User: A loop glycine, with no side chain to cover the backbone, sits in the middle of this site on an ArsR family transcriptional regulator from Litoreibacter.

The target sequence is: MKTFDDSTLTLVQAASAYAALGSEQRLSLLRTLTRAGDKGMNIGALGEATGLSGANLTHHLKILAHAGLIKQTRQGRSTICAMADYATFKRLNDFLLAECCADLEGHEHG

The starting nanobody is: QVQLVETGGGLVQPGGSLRLSCTASGFDLEIHMMNWVRQAPGKGLEWLSGIFPILGPTYYADSVKGRFTISRDNAKNTLYLQMNSLQPDDTAVYFCAKGNPAYDNIIGDLDGMDYWGQGTQVTVSS

This is the structural model for those sequences.
């Protein structure tokens, strides 16, 4: 059941994921894929939309995929890139904001 | 050296459940795409499920979605496949397989897997 996994990220996991986000090129790729939605984009179209190409484009896509931030599937002869599911990004965002948004009522969830 | 060892296979009645384990040594499974693949008698390899490195999103083939659950325990360096509602068509040798980080991380791409376990037999028989 995917709705109940261990959703708390370790510091190492979060650091790795945030390092993958620390690139103008990778952020551009992710924002473009966000607009493409669940259907995603083939690599050629993604390159045209972002201005990245060839080995440089592939390099950045591998970093994002390795961090679990995007998925790639084969559709015929094309490779389709899409964002990982929303829950994945929510876990990353929740890791960063958990201490910032902890209320002043003294309740903490570790 | 890199090793993958599957356990937990066996004989089960239709409708039953099994949990497969795959213990990895020689690498941290958290930082690699990990997969379950099966081969039914006389058939080719069929990718079933994968878990991505780091953040660990999971993906499933349509044939097992809703019945099978992939998970990992990074502290034990072990990958799991919980199989529920087993049917005779699920009879197969089940392999865990490590993704090769030098190639694209395409979901279900068998050519992108560099190390395989020996397999564990699952037999579903009425």
């Amino acid at each position: 059941m995917k709705t109940f996994d261990d959703s708390t990220l370790t510091l190492v996991q979060a650091a790795s994921a945030y390092a993958a986000l620390g690139s103008e090129q990778r952020l551009s790729l992710l924002r473009t894929l966000t607009r493409a939605g669940d259907k995603g984009m083939n690599i050629g179209a993604l390159g045209e939309a972002t201005g990245l190409s060839g080995a440089n484009l592939t390099h950045h896509l591998k970093i994002l995929a390795h961090a679990g931030l995007i998925k790639q599937t084969r559709q015929g002869r094309s490779t389709i890139c899409a964002m990982a599911d929303y829950a994945t990004f929510k876990r990353l965002n929740d890791f960063l904001l958990a201490e910032c948004c902890a209320d002043l009522e003294g309740h903490e969830h570790g | 050296q890199v090793q993958l060892v599957e356990t937990g296979g066996g004989l089960v009645q239709p409708g039953g459940s099994l949990r497969l384990s795959c213990t990895a040594s020689g690498f941290d499974l958290e930082i690699h795409m990990m997969n379950w693949v099966r081969q039914a008698p006389g058939k080719g390899l069929e990718w079933l499920s994968g878990i991505f490195p780091i953040l660990g999103p999971t993906y499933y083939a349509d044939s097992v979605k809703g019945r099978f659950t992939i998970s990992r325990d990074n502290a034990k360096n072990t990958l799991y496949l919980q199989m529920n509602s087993l049917q005779p068509d699920d009879t197969a040798v089940y392999f865990c397989a490590k993704g090769n980080p030098a190639y694209d991380n395409i979901i279900g791409d068998l050519d992108g897997m560099d190390y395989w376990g020996q397999g564990t037999q699952v037999t579903v028989s009425s």

With each chain numbered sequentially, rather than by an antibody scheme, how do they meet?

Expert: That glycine, target G68, lies against F52 and P57 of the binder's CDR2 loop. Nearby, binder L55 rests among target L9, A17, L69 and T88, while CDR3 runs along the target strand around Q72. All structures and binding effects here are computed rather than measured, so they may be mistaken.

User: The first candidate changes CDR3: A to D at position 102, Y to K at 103 and N to I at 105. What happens?

Expert: Binder A102 and Y103 only graze target K62, and N105 lies against target A65. The candidate is predicted to bind more tightly and becomes the parent sequence, the base for further changes. I105 covers target A65 and H66, and the backbones of D102 and K103 hydrogen-bond to target K62 and H66 respectively, though binder D109 loses its salt bridge to target R74. Fuller contact with this helix may help, but no single change can be credited.

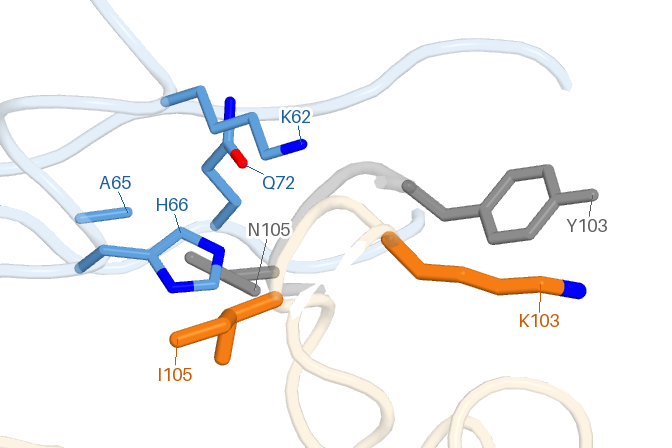
N to I at 105 and Y to K at 103 near target K62, A65 and H66, with old side chains gray, new ones orange and target residues blue. These views use one predicted model apiece and draw its polar contacts as dashes; some don't hold up in repeat predictions, and the text doesn't count them.

User: What about T to Y at position 58?

Expert: T58, in CDR2, brushes target K2. Predicted binding is about the same, so the parent sequence stays. The tyrosine reaches target T3 and F4, but contact with this terminal loop apparently adds little.

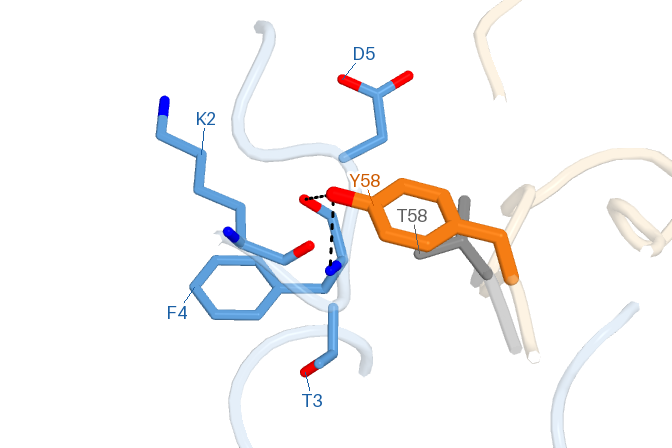
T to Y at 58 beside target K2, T3 and F4.

User: And I to Y at position 54, Y to K at 59 and I to H at 105 together?

Expert: Binder I54 touches target Q13, S16 and A67, Y59 meets target K71, and I105 covers target A65 and H66. This candidate is predicted to bind far more weakly. It has no reliable placement, so crowding at 54 and repulsion between the new lysine and target K71 are only possibilities.

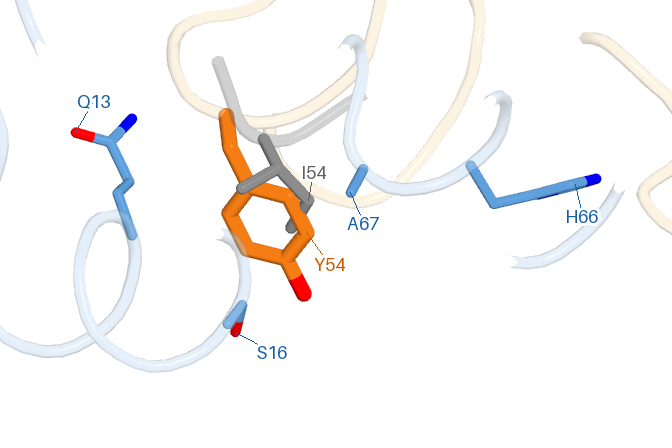
I to Y at 54, laid onto the parent sequence's pose, near target Q13, S16, H66 and A67.

User: What does D to E at position 102 do?

Expert: D102 hydrogen-bonds to target K62 through its backbone. The prediction is essentially unchanged, and the change is not kept. Glutamate preserves both bond and charge, which probably explains the tie, although binder L55 loses contact with target A67.

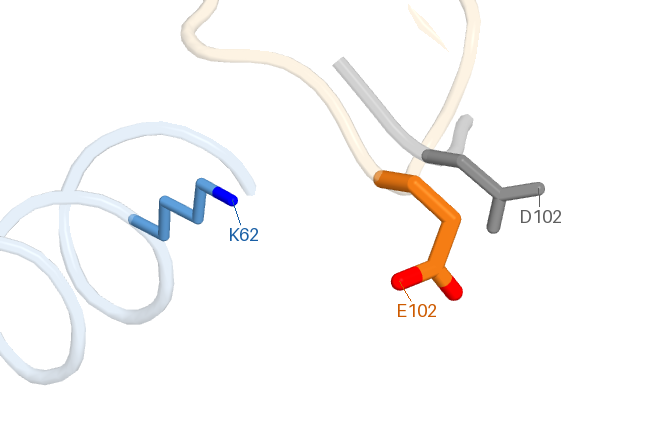
D to E at 102 beside target K62.

User: Suppose D to E at 102 comes with P to A at 57 and I to L at 105.

Expert: Binder D102 bonds to target K62, P57 rests on target G68, and I105 on target A65 and H66. The combination is predicted to bind more weakly. L105 keeps those helix contacts, but E102 only skims the target, A57 makes no lasting contact, and binder F52 leaves target G68 and K71. Since E102 alone is neutral, suspicion falls on the lost proline or the altered shape at 105.

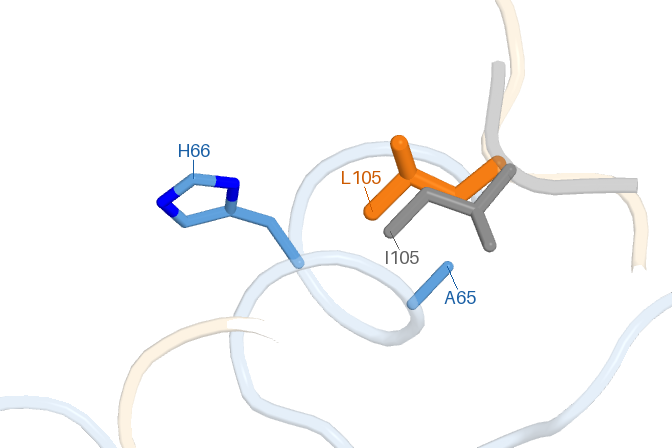
I to L at 105 beside target A65 and H66.

User: How does I to K at position 106 fare?

Expert: I106, in CDR3, lies across target Q72 and T73. With lysine, the nanobody is predicted to bind much more weakly. No dependable arrangement emerges, but a flexible, charged chain may be a poor substitute for a compact hydrophobic one against this strand.

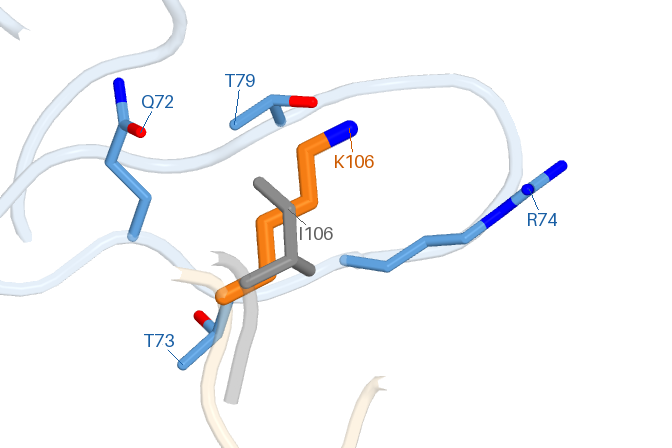
I to K at 106 near target Q72, T73, R74 and T79.

User: Consider G to I at position 56, I to H at 105 and I to N at 107.

Expert: Binder G56 has no stable contact, and I105 covers target A65 and H66. Binder I107 touches target K71 and T73 and pairs backbone to backbone with target Q72. The candidate is predicted to bind more weakly. Its position is uncertain, and lost hydrophobic contact cannot be separated from lost glycine flexibility.

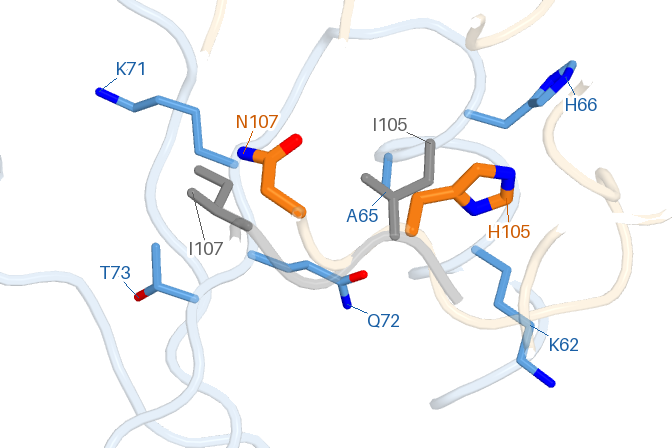
I to H at 105 and I to N at 107 near target A65, H66, K71, Q72 and T73.

User: What about I to Y at position 107 alone?

Expert: I107 sits against target K71 and T73, its backbone bonded to target Q72. The tyrosine version is expected to bind more weakly. Its contacts cannot be assigned with confidence, though the ring may be too bulky for the close backbone pairing.

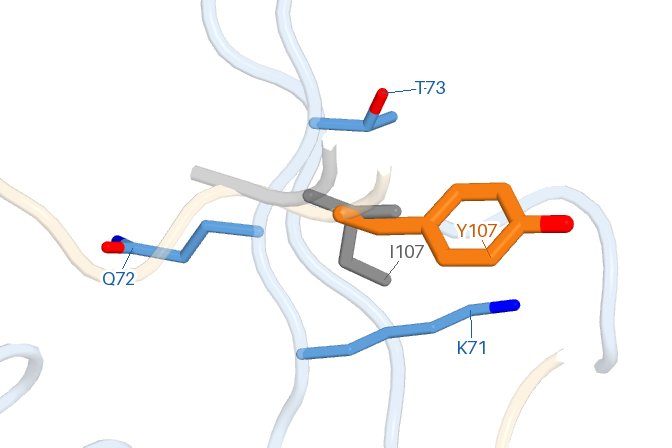
I to Y at 107 beside target K71, Q72 and T73.

User: And P to M at position 57?

Expert: P57 rests on target G68. This candidate is predicted to bind more weakly. Methionine keeps that contact and adds target F4 and T88, but binder E30, F52 and I54 lose their packing against target Q13, G68 and A67 respectively. Proline's rigidity may hold CDR2 in a shape that serves its neighbours.

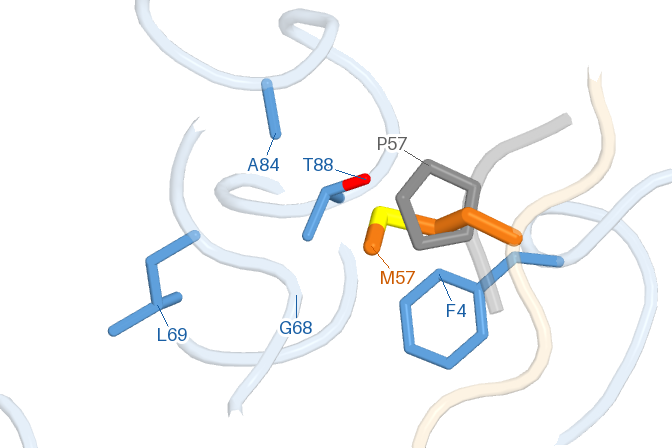
P to M at 57 near target F4, G68 and T88.

User: What follows from I to E at position 106?

Expert: The isoleucine covers target Q72 and T73. With glutamate, the nanobody is predicted to bind far more weakly and has no settled placement. Target R74 is close, yet a negative charge fails as the positive one does, suggesting that nonpolar contact is what counts.

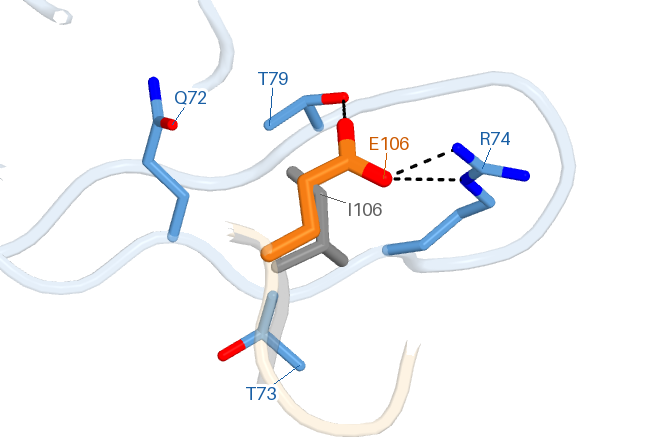
I to E at 106 near target Q72, T73, R74 and T79.

User: And the uncharged I to Q at position 106?

Expert: The same contact with target Q72 and T73 is at stake. This candidate too is predicted to bind much more weakly. There is no trustworthy structure to inspect, but charge alone seems unable to explain the losses here.

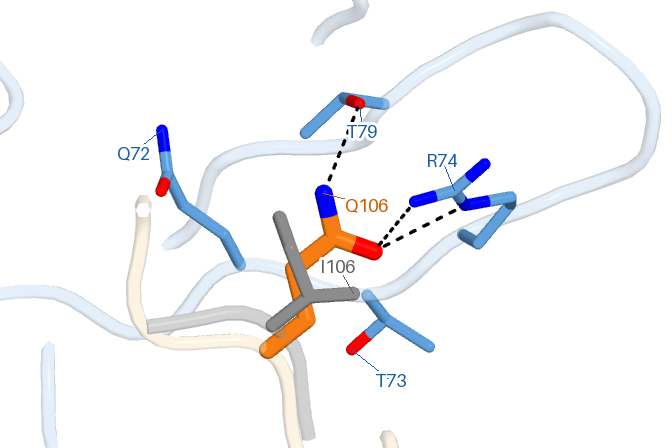
I to Q at 106 near target Q72, T73, R74 and T79.

User: Take P to M at position 53, P to R at 57 and I to T at 106.

Expert: Binder P53 touches target H66, P57 target G68, and I106 target Q72 and T73. The result is predicted to bind far more weakly, without a clear docking position. Removing both prolines could loosen CDR2, and threonine makes 106 smaller and more polar, but their shares are unknown.

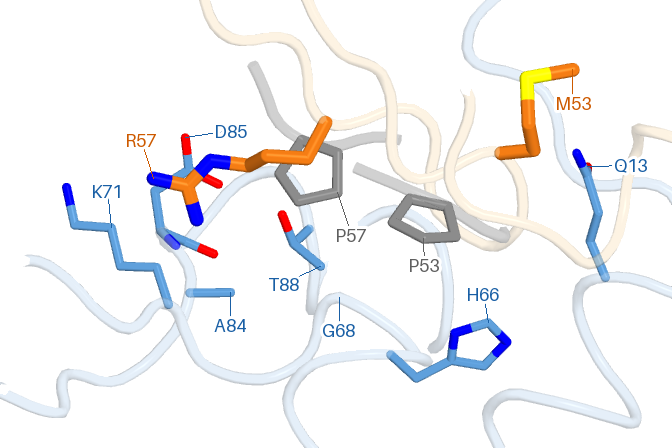
P to R at 57 and P to M at 53 near target H66, G68 and T88.

User: What does I to D at position 31 do?

Expert: I31, in CDR1, makes no persistent contact with the target. The candidate is predicted to bind more tightly and becomes the parent sequence. D31 just reaches target H66, binder I54 gains contact with that histidine, and the backbone of binder P101 bonds to target K62. Meanwhile binder D102 and K103 lose their backbone bonds, and I105 leaves target H66. These exchanges do not clearly explain the gain, though aspartate may suit an exposed spot near histidine.

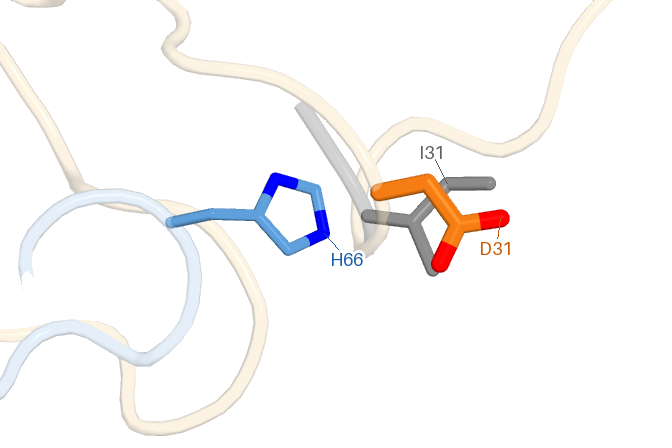
I to D at 31 beside target H66.

User: How about I to T at position 107?

Expert: I107 lies on target K71 and T73 and pairs with the backbone of target Q72. The threonine version is predicted to bind more weakly. It keeps the pairing and adds a side-chain hydrogen bond to that backbone, but gives up the packing, which appears to be worth more.

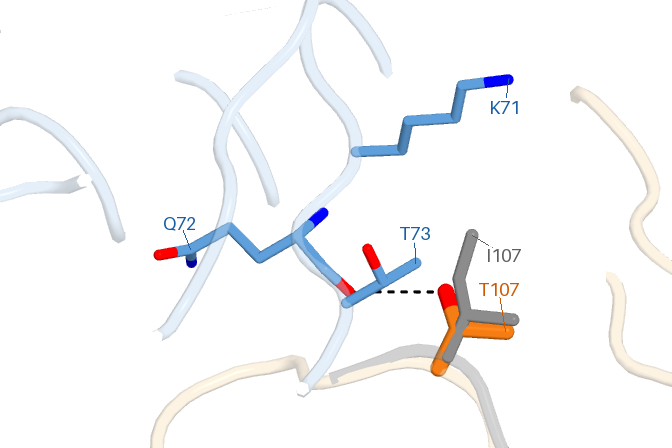
I to T at 107 beside target K71, Q72 and T73.

User: And F to N at position 52?

Expert: F52 leans on target A65, G68 and K71. With asparagine, the nanobody is predicted to bind more tightly, making this the parent sequence. N52 still touches target G68 and hydrogen-bonds to the backbone of target A65 and H66, while binder I105 regains target H66 and I107 loses target K71. Helix ends often leave backbone carbonyls exposed, and a small amide probably satisfies them as a phenyl ring cannot.

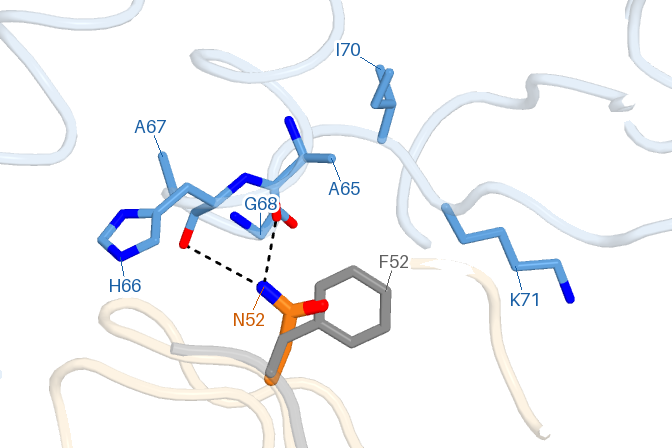
F to N at 52 near target A65, H66, G68 and K71.

User: What about L to W at position 55?

Expert: L55 nestles among target L9, A17, A67, G68, L69, T88 and L92, its backbone bonded to target A67 and R91. The candidate is predicted to bind more weakly. Tryptophan keeps much of this and reaches target Q13, but loses target G68 and L69. Binder D31, N52 and I54 also lose contacts, so the large ring plausibly displaces its neighbours.

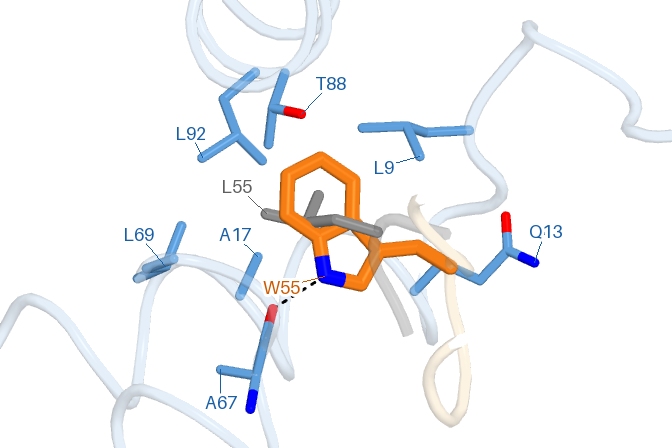
L to W at 55 among target L9, A17, L69, T88 and L92.

User: Suppose L to Y at position 55 comes with K to E at 103 and D to E at 109.

Expert: Binder L55 fills that same pocket, K103 grazes target K62, and D109 has no regular partner. This combination is predicted to bind far more weakly. Y55 retains only target L9 and T88, E103 still grazes target K62, and E109 forms a salt bridge with target R74. The poorly filled pocket is the likeliest cause, although that change is not isolated.

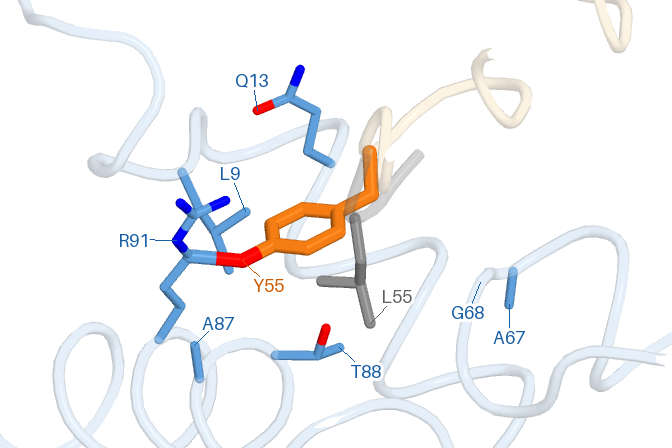
L to Y at 55 near target L9, A67, T88 and R91.

User: What happens with N to H at position 52?

Expert: N52 bonds to the backbone of target A65 and H66 and touches target G68. The histidine version is predicted to bind much more weakly. Only the glycine contact survives, suggesting that polarity is not enough without asparagine's size and geometry.

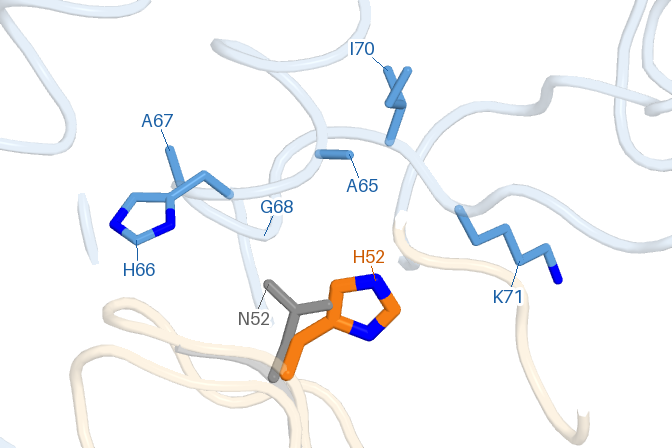
N to H at 52 near target A65, H66 and G68.

User: Which candidate is best overall, and what does this target want?

Expert: The best carries D31, N52, D102, K103 and I105, and is predicted to bind far more tightly than the start.

Its sequence is: QVQLVETGGGLVQPGGSLRLSCTASGFDLEDHMMNWVRQAPGKGLEWLSGINPILGPTYYADSVKGRFTISRDNAKNTLYLQMNSLQPDDTAVYFCAKGNPDKDIIIGDLDGMDYWGQGTQVTVSS

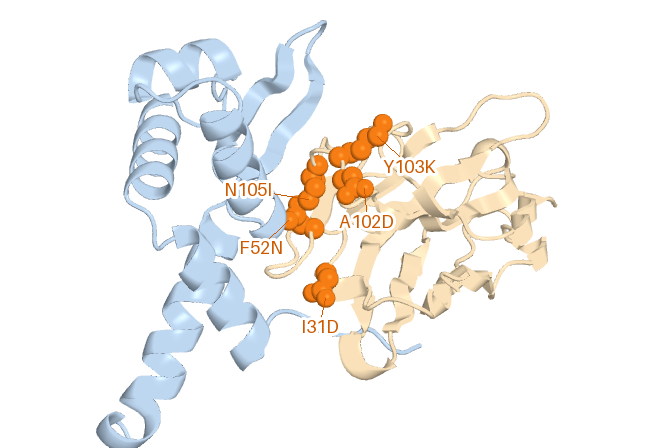
The final complex, with the target pale blue, the binder pale orange and side chains that differ from the start as orange spheres.

The predictions favor an interface carried by CDR2 and CDR3. In CDR2, that means leucine at 55 for the largely hydrophobic pocket, asparagine at 52 for the backbone of target A65 and H66, and proline at 57 against target G68. Binder P53, I54 and Y59 add packing, though none is varied alone.

In CDR3, they favor isoleucine at 106 and 107 along target Q72 and T73, with I105 on the helix supported only as part of a group. In CDR1, aspartate is preferred over isoleucine at 31.

They argue against charged or polar residues at 106, threonine or tyrosine at 107, and aromatic rings at 52 or 55. Reaching more of the target, as from 57 or 58, does not by itself improve predicted binding.